The target was phthiocerol/phenolphthiocerol synthesis polyketide synthase type I PpsA, from Streptomyces.

Target sequence: MTEATVTDTAADDTSATPGSVTSPQAIRSWLVDRVAYYLERTPADIDAGAELAEMGLDSVYALTLCGDVEDRFGLVVEPTMAWDHPTIDAITAHLAAELAR

Starting minibinder sequence: SNEVVALIEKLLPALLILNGIYISMEDGNREAYRRIREKYGDEDVARARREWRKFQRRFLEMPREEQEEIRRRVDERAEEFIRRILQ

The two are predicted to dock like this:
């Protein structure tokens, strides 16, 4: 099961339709990559169901993730995101719901 | 480390608010979280987020040893901040 071909129709104007970036799968993969980068792990070693704090994600990287999410998805993210949604899977579901709005 | 010290000094107010919030959550310390948010409202948090965002890319591009130094110093200062806020 390979990733579907993505149509690059977004032009940074108001009509943008960032389909692949807003799919739950795309969001999850992006979060895994970000957390893997912060923790100096490969993405394959990241358990999206594990609690971020137990994987060693500290406050500075957790807040950095909030900023990266805002930059990537154009959302407003509270510093409590990792507390309310303490796993990559939980954050993925939250962001997908926000973006589907 | 002179660049590290300068970065921490410039960001310290933002770092204390934001990292105090996160550490409170990580430790399950809901009282600390509540007191921080009672003292620092939405505008304070938003300003702290904007200040951190200005430097976030630079932080991520620093050598890992400098990132680690920043993280240790911030953690120590934020824990001191939490102790003060709980008093």
């Amino acid at each position: 099961m390979t990733e579907a071909t993505v149509t690059d129709t977004a032009a940074d104007d108001t009509s943008a339709t960032p389909g692949s970036v807003t799919s739950p799968q795309a969001i999850r993969s992006w979060l895994v990559d970000r957390v893997a980068y912060y923790l100096e792990r490969t993405p394959a070693d990241i358990d999206a169901g594990a609690e971020l704090a137990e994987m060693g994600l500290d406050s500075v990287y957790a807040l950095t993730l909030c900023g990266d999410v805002e930059d990537r998805f154009g959302l407003v993210v509270e510093p409590t995101m990792a507390w309310d949604h303490p796993t990559i899977d939980a954050i993925t579901a939250h962001l997908a719901a926000e973006l589907a709005r | 480390s002179n660049e590290v010290v300068a970065l921490i000094e410039k960001l310290l107010p933002a770092l204390l608010i934001l990292n105090g919030i996160y550490i409170s959550m990580e430790d399950g310390n809901r009282e600390a979280y509540r007191r921080i948010r009672e003292k620092y409202g939405d505008e304070d948090v938003a300003r702290a987020r904007r200040e951190w965002r200005k430097f976030q890319r630079r932080f991520l591009e620093m050598p890992r040893e400098e990132q680690e130094e920043i993280r240790r110093r911030v953690d120590e200062r934020a824990e001191e901040f939490i102790r003060r806020i709980l008093q």

All structures, and all judgments of whether a change strengthened, weakened or preserved binding, were computed rather than measured.

## Variant 1

Serine in place of the binder's Gln56, together with arginine in place of Glu68, was favored by the calculation over the starting design. On helix 3, Ser56 still touched target Thr64 but gave up hydrogen bonds to that residue's backbone and to target Asp68. On helix 4, where Glu68 had lacked a steady partner, arginine formed a salt bridge with target Glu40. The new charge pair plausibly outweighed the lost bonds, although neither change was tested alone. Both were carried into the running best.

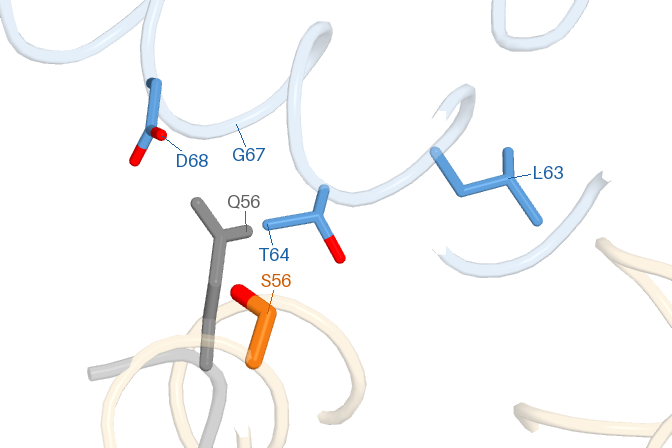
Serine in place of Gln56 beside target Thr64, Gly67 and Asp68, with the old side chain gray, the new one orange and target residues blue. Dashes in these pictures mark polar contacts in a single prediction; the text goes by what most predictions agree on, which may be fewer bonds.

## Variant 2

Glutamate in place of Arg64, on helix 4, was expected to hurt greatly. Arginine had hydrogen-bonded to target Tyr61 and to the backbone of target Tyr37 and Tyr38. Glutamate lost these bonds and set a negative charge beside target Glu40, which probably repelled it.

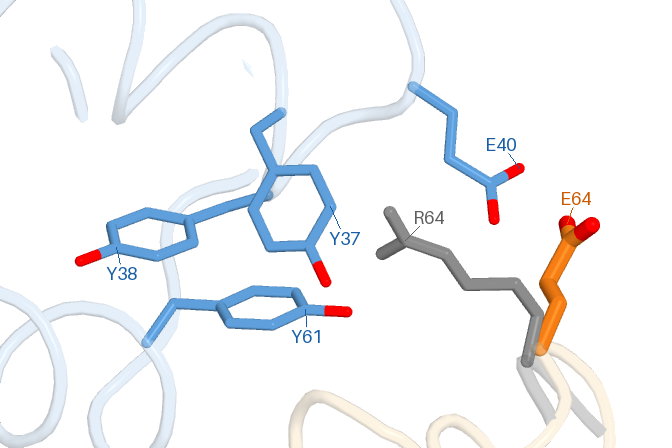
Glutamate in place of Arg64, with target Tyr37, Tyr38, Glu40 and Tyr61.

## Variant 3

Phenylalanine in place of Met25 and tyrosine in place of Arg64 were together strongly disfavored. On helix 1, Phe25 kept methionine's contact with target Trp83 but not that with Thr80. Tyr64 rested against target Glu40 without any of arginine's hydrogen bonds. Either loss could have contributed.

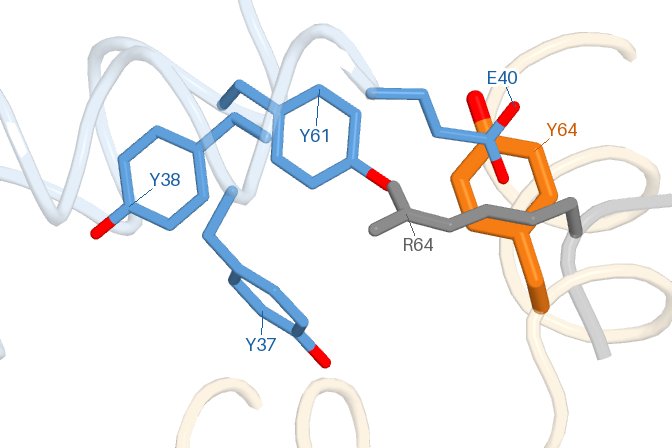
Tyrosine in place of Arg64, near target Tyr37, Tyr38, Glu40 and Tyr61.

## Variant 4

Leucine in place of Ser56 was disfavored by the calculation. The larger side chain reached target Gly67 as well as Thr64, so added contact did not ensure a gain. A nonpolar group may have been poorly suited to a site so near target Asp68.

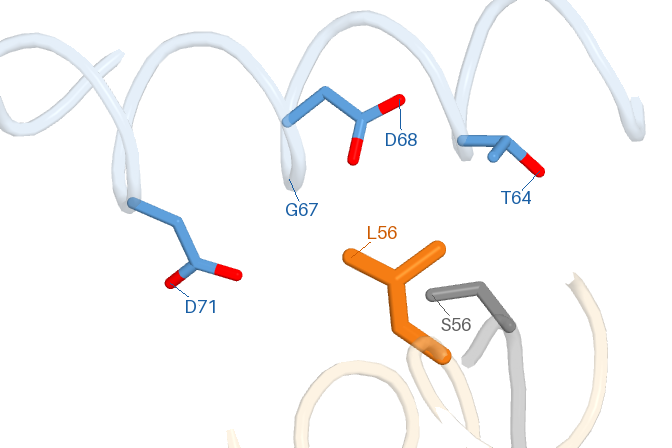
Leucine in place of Ser56, with target Thr64, Gly67, Asp68 and Asp71.

## Variant 5

Combining tyrosine in place of Ile23 with lysine in place of Phe59 was expected to hurt severely. Ile23, on helix 1, had only grazed target Ser59, whereas Phe59, on helix 3, had lain against target Val60 and Tyr61. The variant could not be placed reliably on the target, leaving its contacts unknown. Putting a charge on that nonpolar patch was one possible cause.

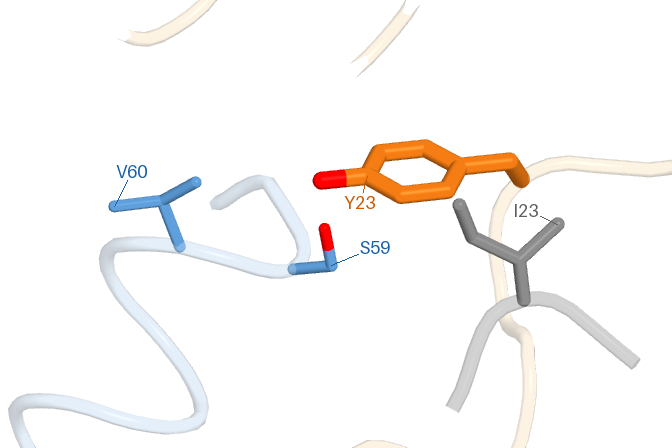
Tyrosine in place of Ile23 near target Ser59 and Val60, with the variant superimposed on the earlier design's pose.

## Variant 6

Histidine in place of Arg64 and lysine in place of Gln67, both on helix 4, left predicted binding about the same. His64 traded arginine's hydrogen bonds for one to target Glu40. Lys67 lost glutamine's bond to target Tyr61, and binder Arg53 lost its salt bridge to target Asp71. The new bond, or the positive charge retained on this helix, may have compensated. Neither change was kept.

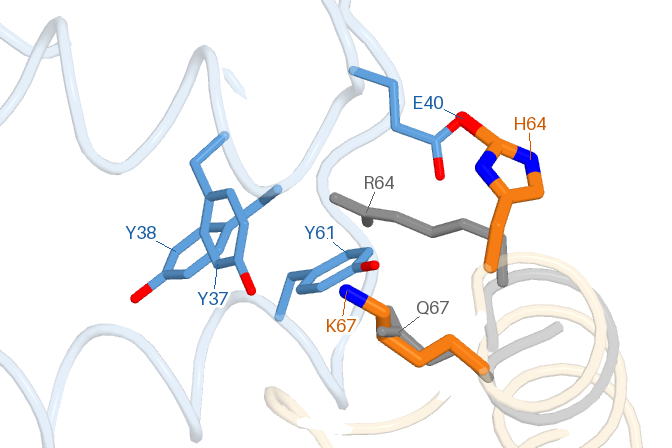
Histidine in place of Arg64 and lysine in place of Gln67, with target Tyr37, Tyr38, Glu40 and Tyr61.

## Variant 7

Glycine in place of Arg49, on helix 3, was expected neither to help nor to hurt, and was not adopted. It removed a salt bridge to target Glu70 and a hydrogen bond to the backbone of target Val77, leaving only a faint contact with Pro79. The lost interactions appeared dispensable, perhaps because binder Arg53 also paired with Glu70.

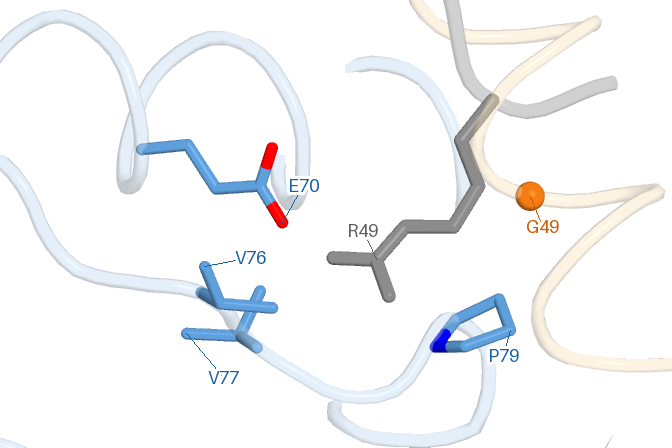
Glycine in place of Arg49, near target Glu70, Val77 and Pro79.

## Variant 8

With phenylalanine in place of Gln67, the design was heavily disfavored. Glutamine had hydrogen-bonded to target Tyr61, a role that a nonpolar ring could not fill. No trustworthy model of the complex emerged, so a poor fit of the bulky ring at this polar site remained a conjecture.

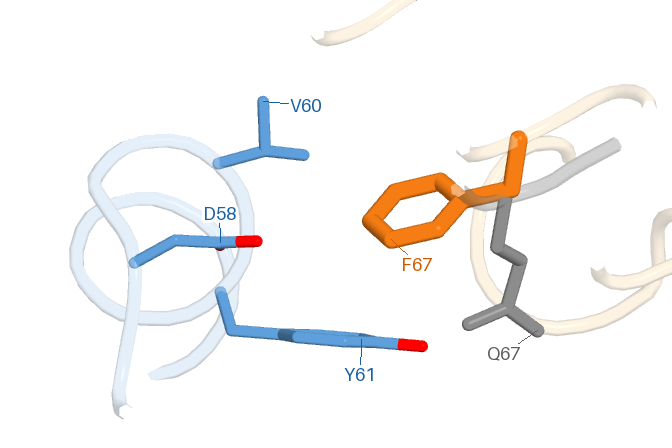
Phenylalanine in place of Gln67, with target Asp58, Val60 and Tyr61.

## Variant 9

Leucine in place of Met25, with glutamine in place of Ser56, was expected to help. Leu25 preserved the packing against target Thr80 and Trp83 and added a hydrogen bond from its own backbone to Trp83, while binder Tyr22 gained one to the Trp83 backbone. Gln56, the starting residue, again reached target Gly67 and bonded to Asp68 and the Thr64 backbone. Some packing was lost elsewhere, but the added hydrogen bonds may have mattered more. The two changes, whose contributions were not separated, joined Arg68 in the running best.

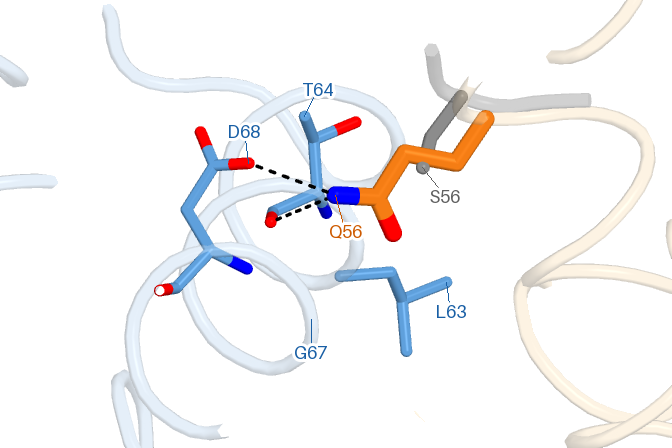
Glutamine in place of Ser56, beside target Thr64, Gly67 and Asp68.

## Variant 10

Tryptophan in place of Glu26 and tyrosine in place of Arg71 were jointly disfavored by a wide margin. Trp26, on helix 1, settled against target Ala53. On helix 4, Tyr71 retained arginine's packing against target Asp58, Val60 and Tyr61 but lost the salt bridge to Asp58. Binder Asp75 also came close to that carboxylate, suggesting that uncompensated negative charge was part of the cost.

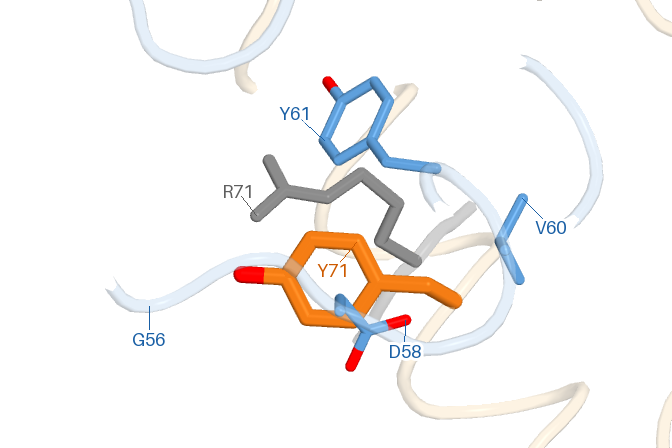
Tyrosine in place of Arg71, with target Asp58, Val60 and Tyr61.

## Variant 11

Two changes in helix 1, proline in place of Asn2 and leucine in place of Asp27, were expected to hurt. Neither position touched the target steadily before or after, so the contacts did not explain the result.

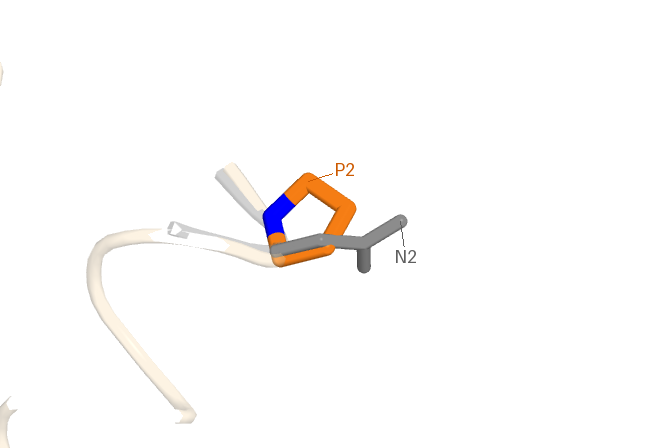
Proline in place of Asn2, with no target residue near enough to be drawn.

## Variant 12

Alanine in place of Leu18, paired with tryptophan in place of Arg53, was strongly disfavored by the calculation. Ala18, on helix 1, still met target Leu63, though with a much smaller side chain. Trp53, on helix 3, exchanged salt bridges to target Glu70 and Asp71 for packing and a hydrogen bond with Asp71. Binder Tyr22 and Leu25 also lost their bonds to target Trp83. Reduced nonpolar burial and lost charge pairing were both plausible causes.

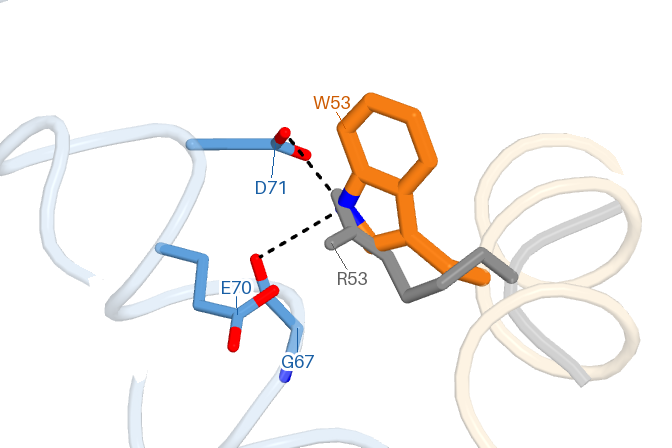
Tryptophan in place of Arg53, near target Gly67, Glu70 and Asp71.

## Variant 13

Glutamate in place of Gln67 was expected to hurt substantially. In the running best, glutamine hydrogen-bonded to target Tyr37 and Tyr61, and glutamate kept only the latter bond. Because the two side chains are similar in shape, and lysine had been tolerated in variant 6 without these bonds, the negative charge facing an acidic target was the likelier problem.

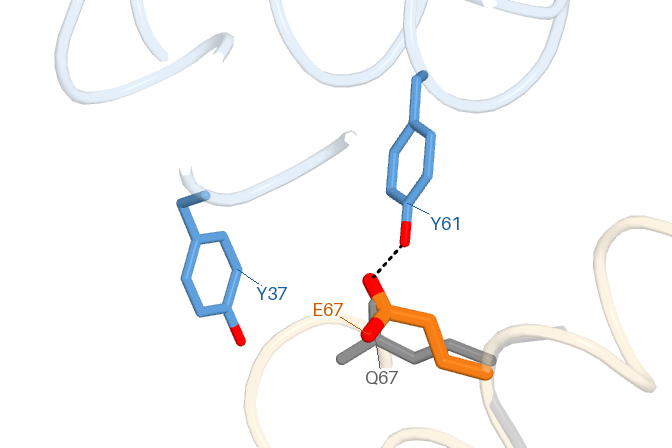
Glutamate in place of Gln67, with target Tyr37 and Tyr61.

## Variant 14

A design with lysine in place of Gln56 and valine in place of Arg64 was sharply disfavored. Lys56 replaced glutamine's hydrogen bonds with salt bridges to target Asp68 and Asp71. Val64 still touched target Glu40 but lost the salt bridge to it and the backbone bonds to target Tyr37 and Tyr38. The new charge pairs apparently could not offset the combined losses.

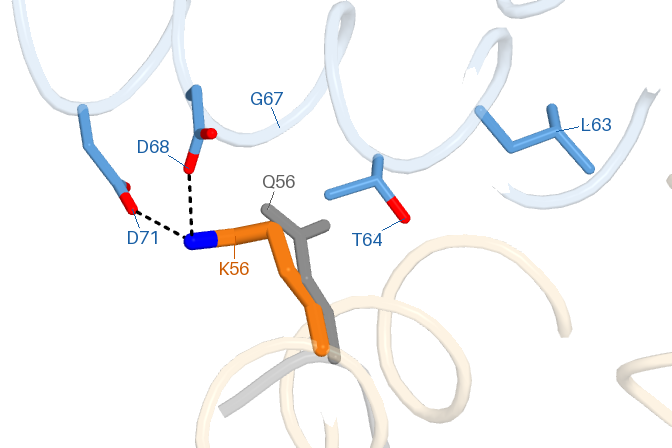
Lysine in place of Gln56, beside target Thr64, Gly67, Asp68 and Asp71.

## Variant 15

Tyrosine in place of Arg64, this time alone, was disfavored. It kept a hydrogen bond to the backbone of target Tyr37 but lost the bond to Tyr38 and the salt bridge to target Glu40. A neutral ring seemed only a partial substitute for arginine, which offers a charge and several hydrogen-bond donors.

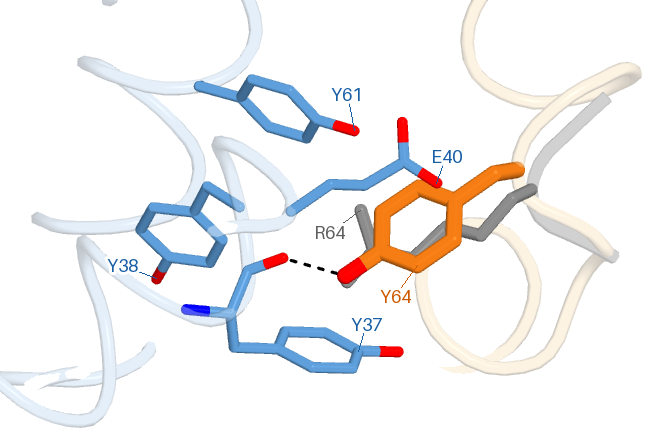
Tyrosine in place of Arg64, among target Tyr37, Tyr38, Glu40 and Tyr61.

## Variant 16

Serine in place of Arg49 and lysine in place of Arg53 were roughly neutral in the calculation and were not carried forward. Ser49 lost arginine's links to target Glu70 and Val77, as glycine had. Lys53 maintained the salt bridges to target Glu70 and Asp71, suggesting that one well-placed positive charge sufficed for this acidic pair.

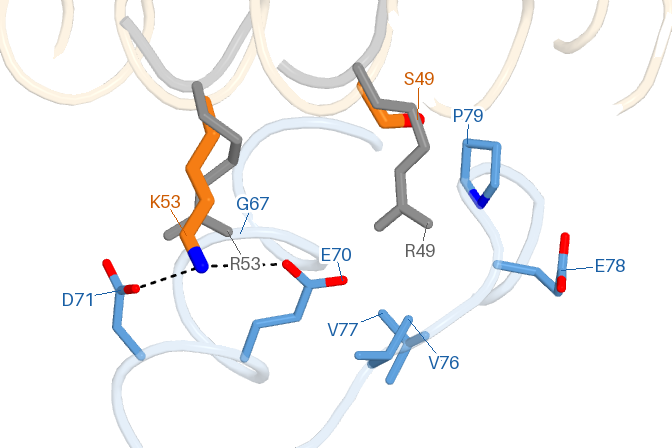
Serine in place of Arg49 and lysine in place of Arg53, with target Glu70, Asp71, Val77 and Pro79.

## Variant 17

Histidine in place of Leu11, on helix 1, was favored by the calculation and entered the running best. Neither residue made steady contact with the target, so the interface offered no explanation.

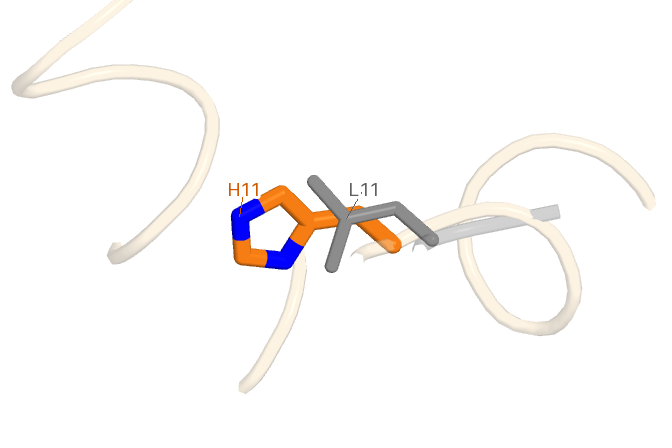
Histidine in place of Leu11, with no target residue close enough to appear.

## Overall best design

Variant 17 was the overall best and was strongly favored over the starting design. It carried histidine in place of Leu11, leucine in place of Met25 and arginine in place of Glu68, with Gln56 restored.

Final sequence: SNEVVALIEKHLPALLILNGIYISLEDGNREAYRRIREKYGDEDVARARREWRKFQRRFLEMPREEQREIRRRVDERAEEFIRRILQ

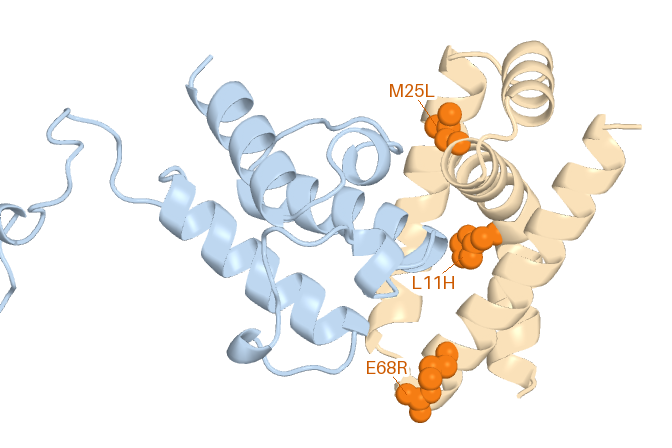
The whole final complex, with the target pale blue, the binder pale orange and side chains that differ from the start as orange spheres.

## What the predictions favored

The predictions favored nonpolar packing combined with positive charges facing the target's acidic residues. Binder Leu18, Trp52, Phe59 and Val74 covered the patch formed by target Val60, Tyr61 and Leu63, while binder Tyr22 and Leu25 engaged target Thr80 and Trp83. Support for these positions came only from modelled contacts or paired changes.

Among the polar positions, binder Arg71 paired with target Asp58, binder Arg64 and Arg68 with target Glu40, and arginine or lysine at binder position 53 with target Glu70 and Asp71. Binder Arg49 was dispensable. Glutamine suited binder position 56, bonding to target Thr64 and Asp68, and position 67, bonding to target Tyr37 and Tyr61.

The calculation argued against glutamate at binder position 64 or 67, tyrosine at 64, phenylalanine at 67 and leucine at 56, although it tolerated His64 together with Lys67. Less directly, paired changes cautioned against shrinking binder Leu18, placing a charge at position 59, or exchanging Arg53 or Arg71 for an aromatic residue.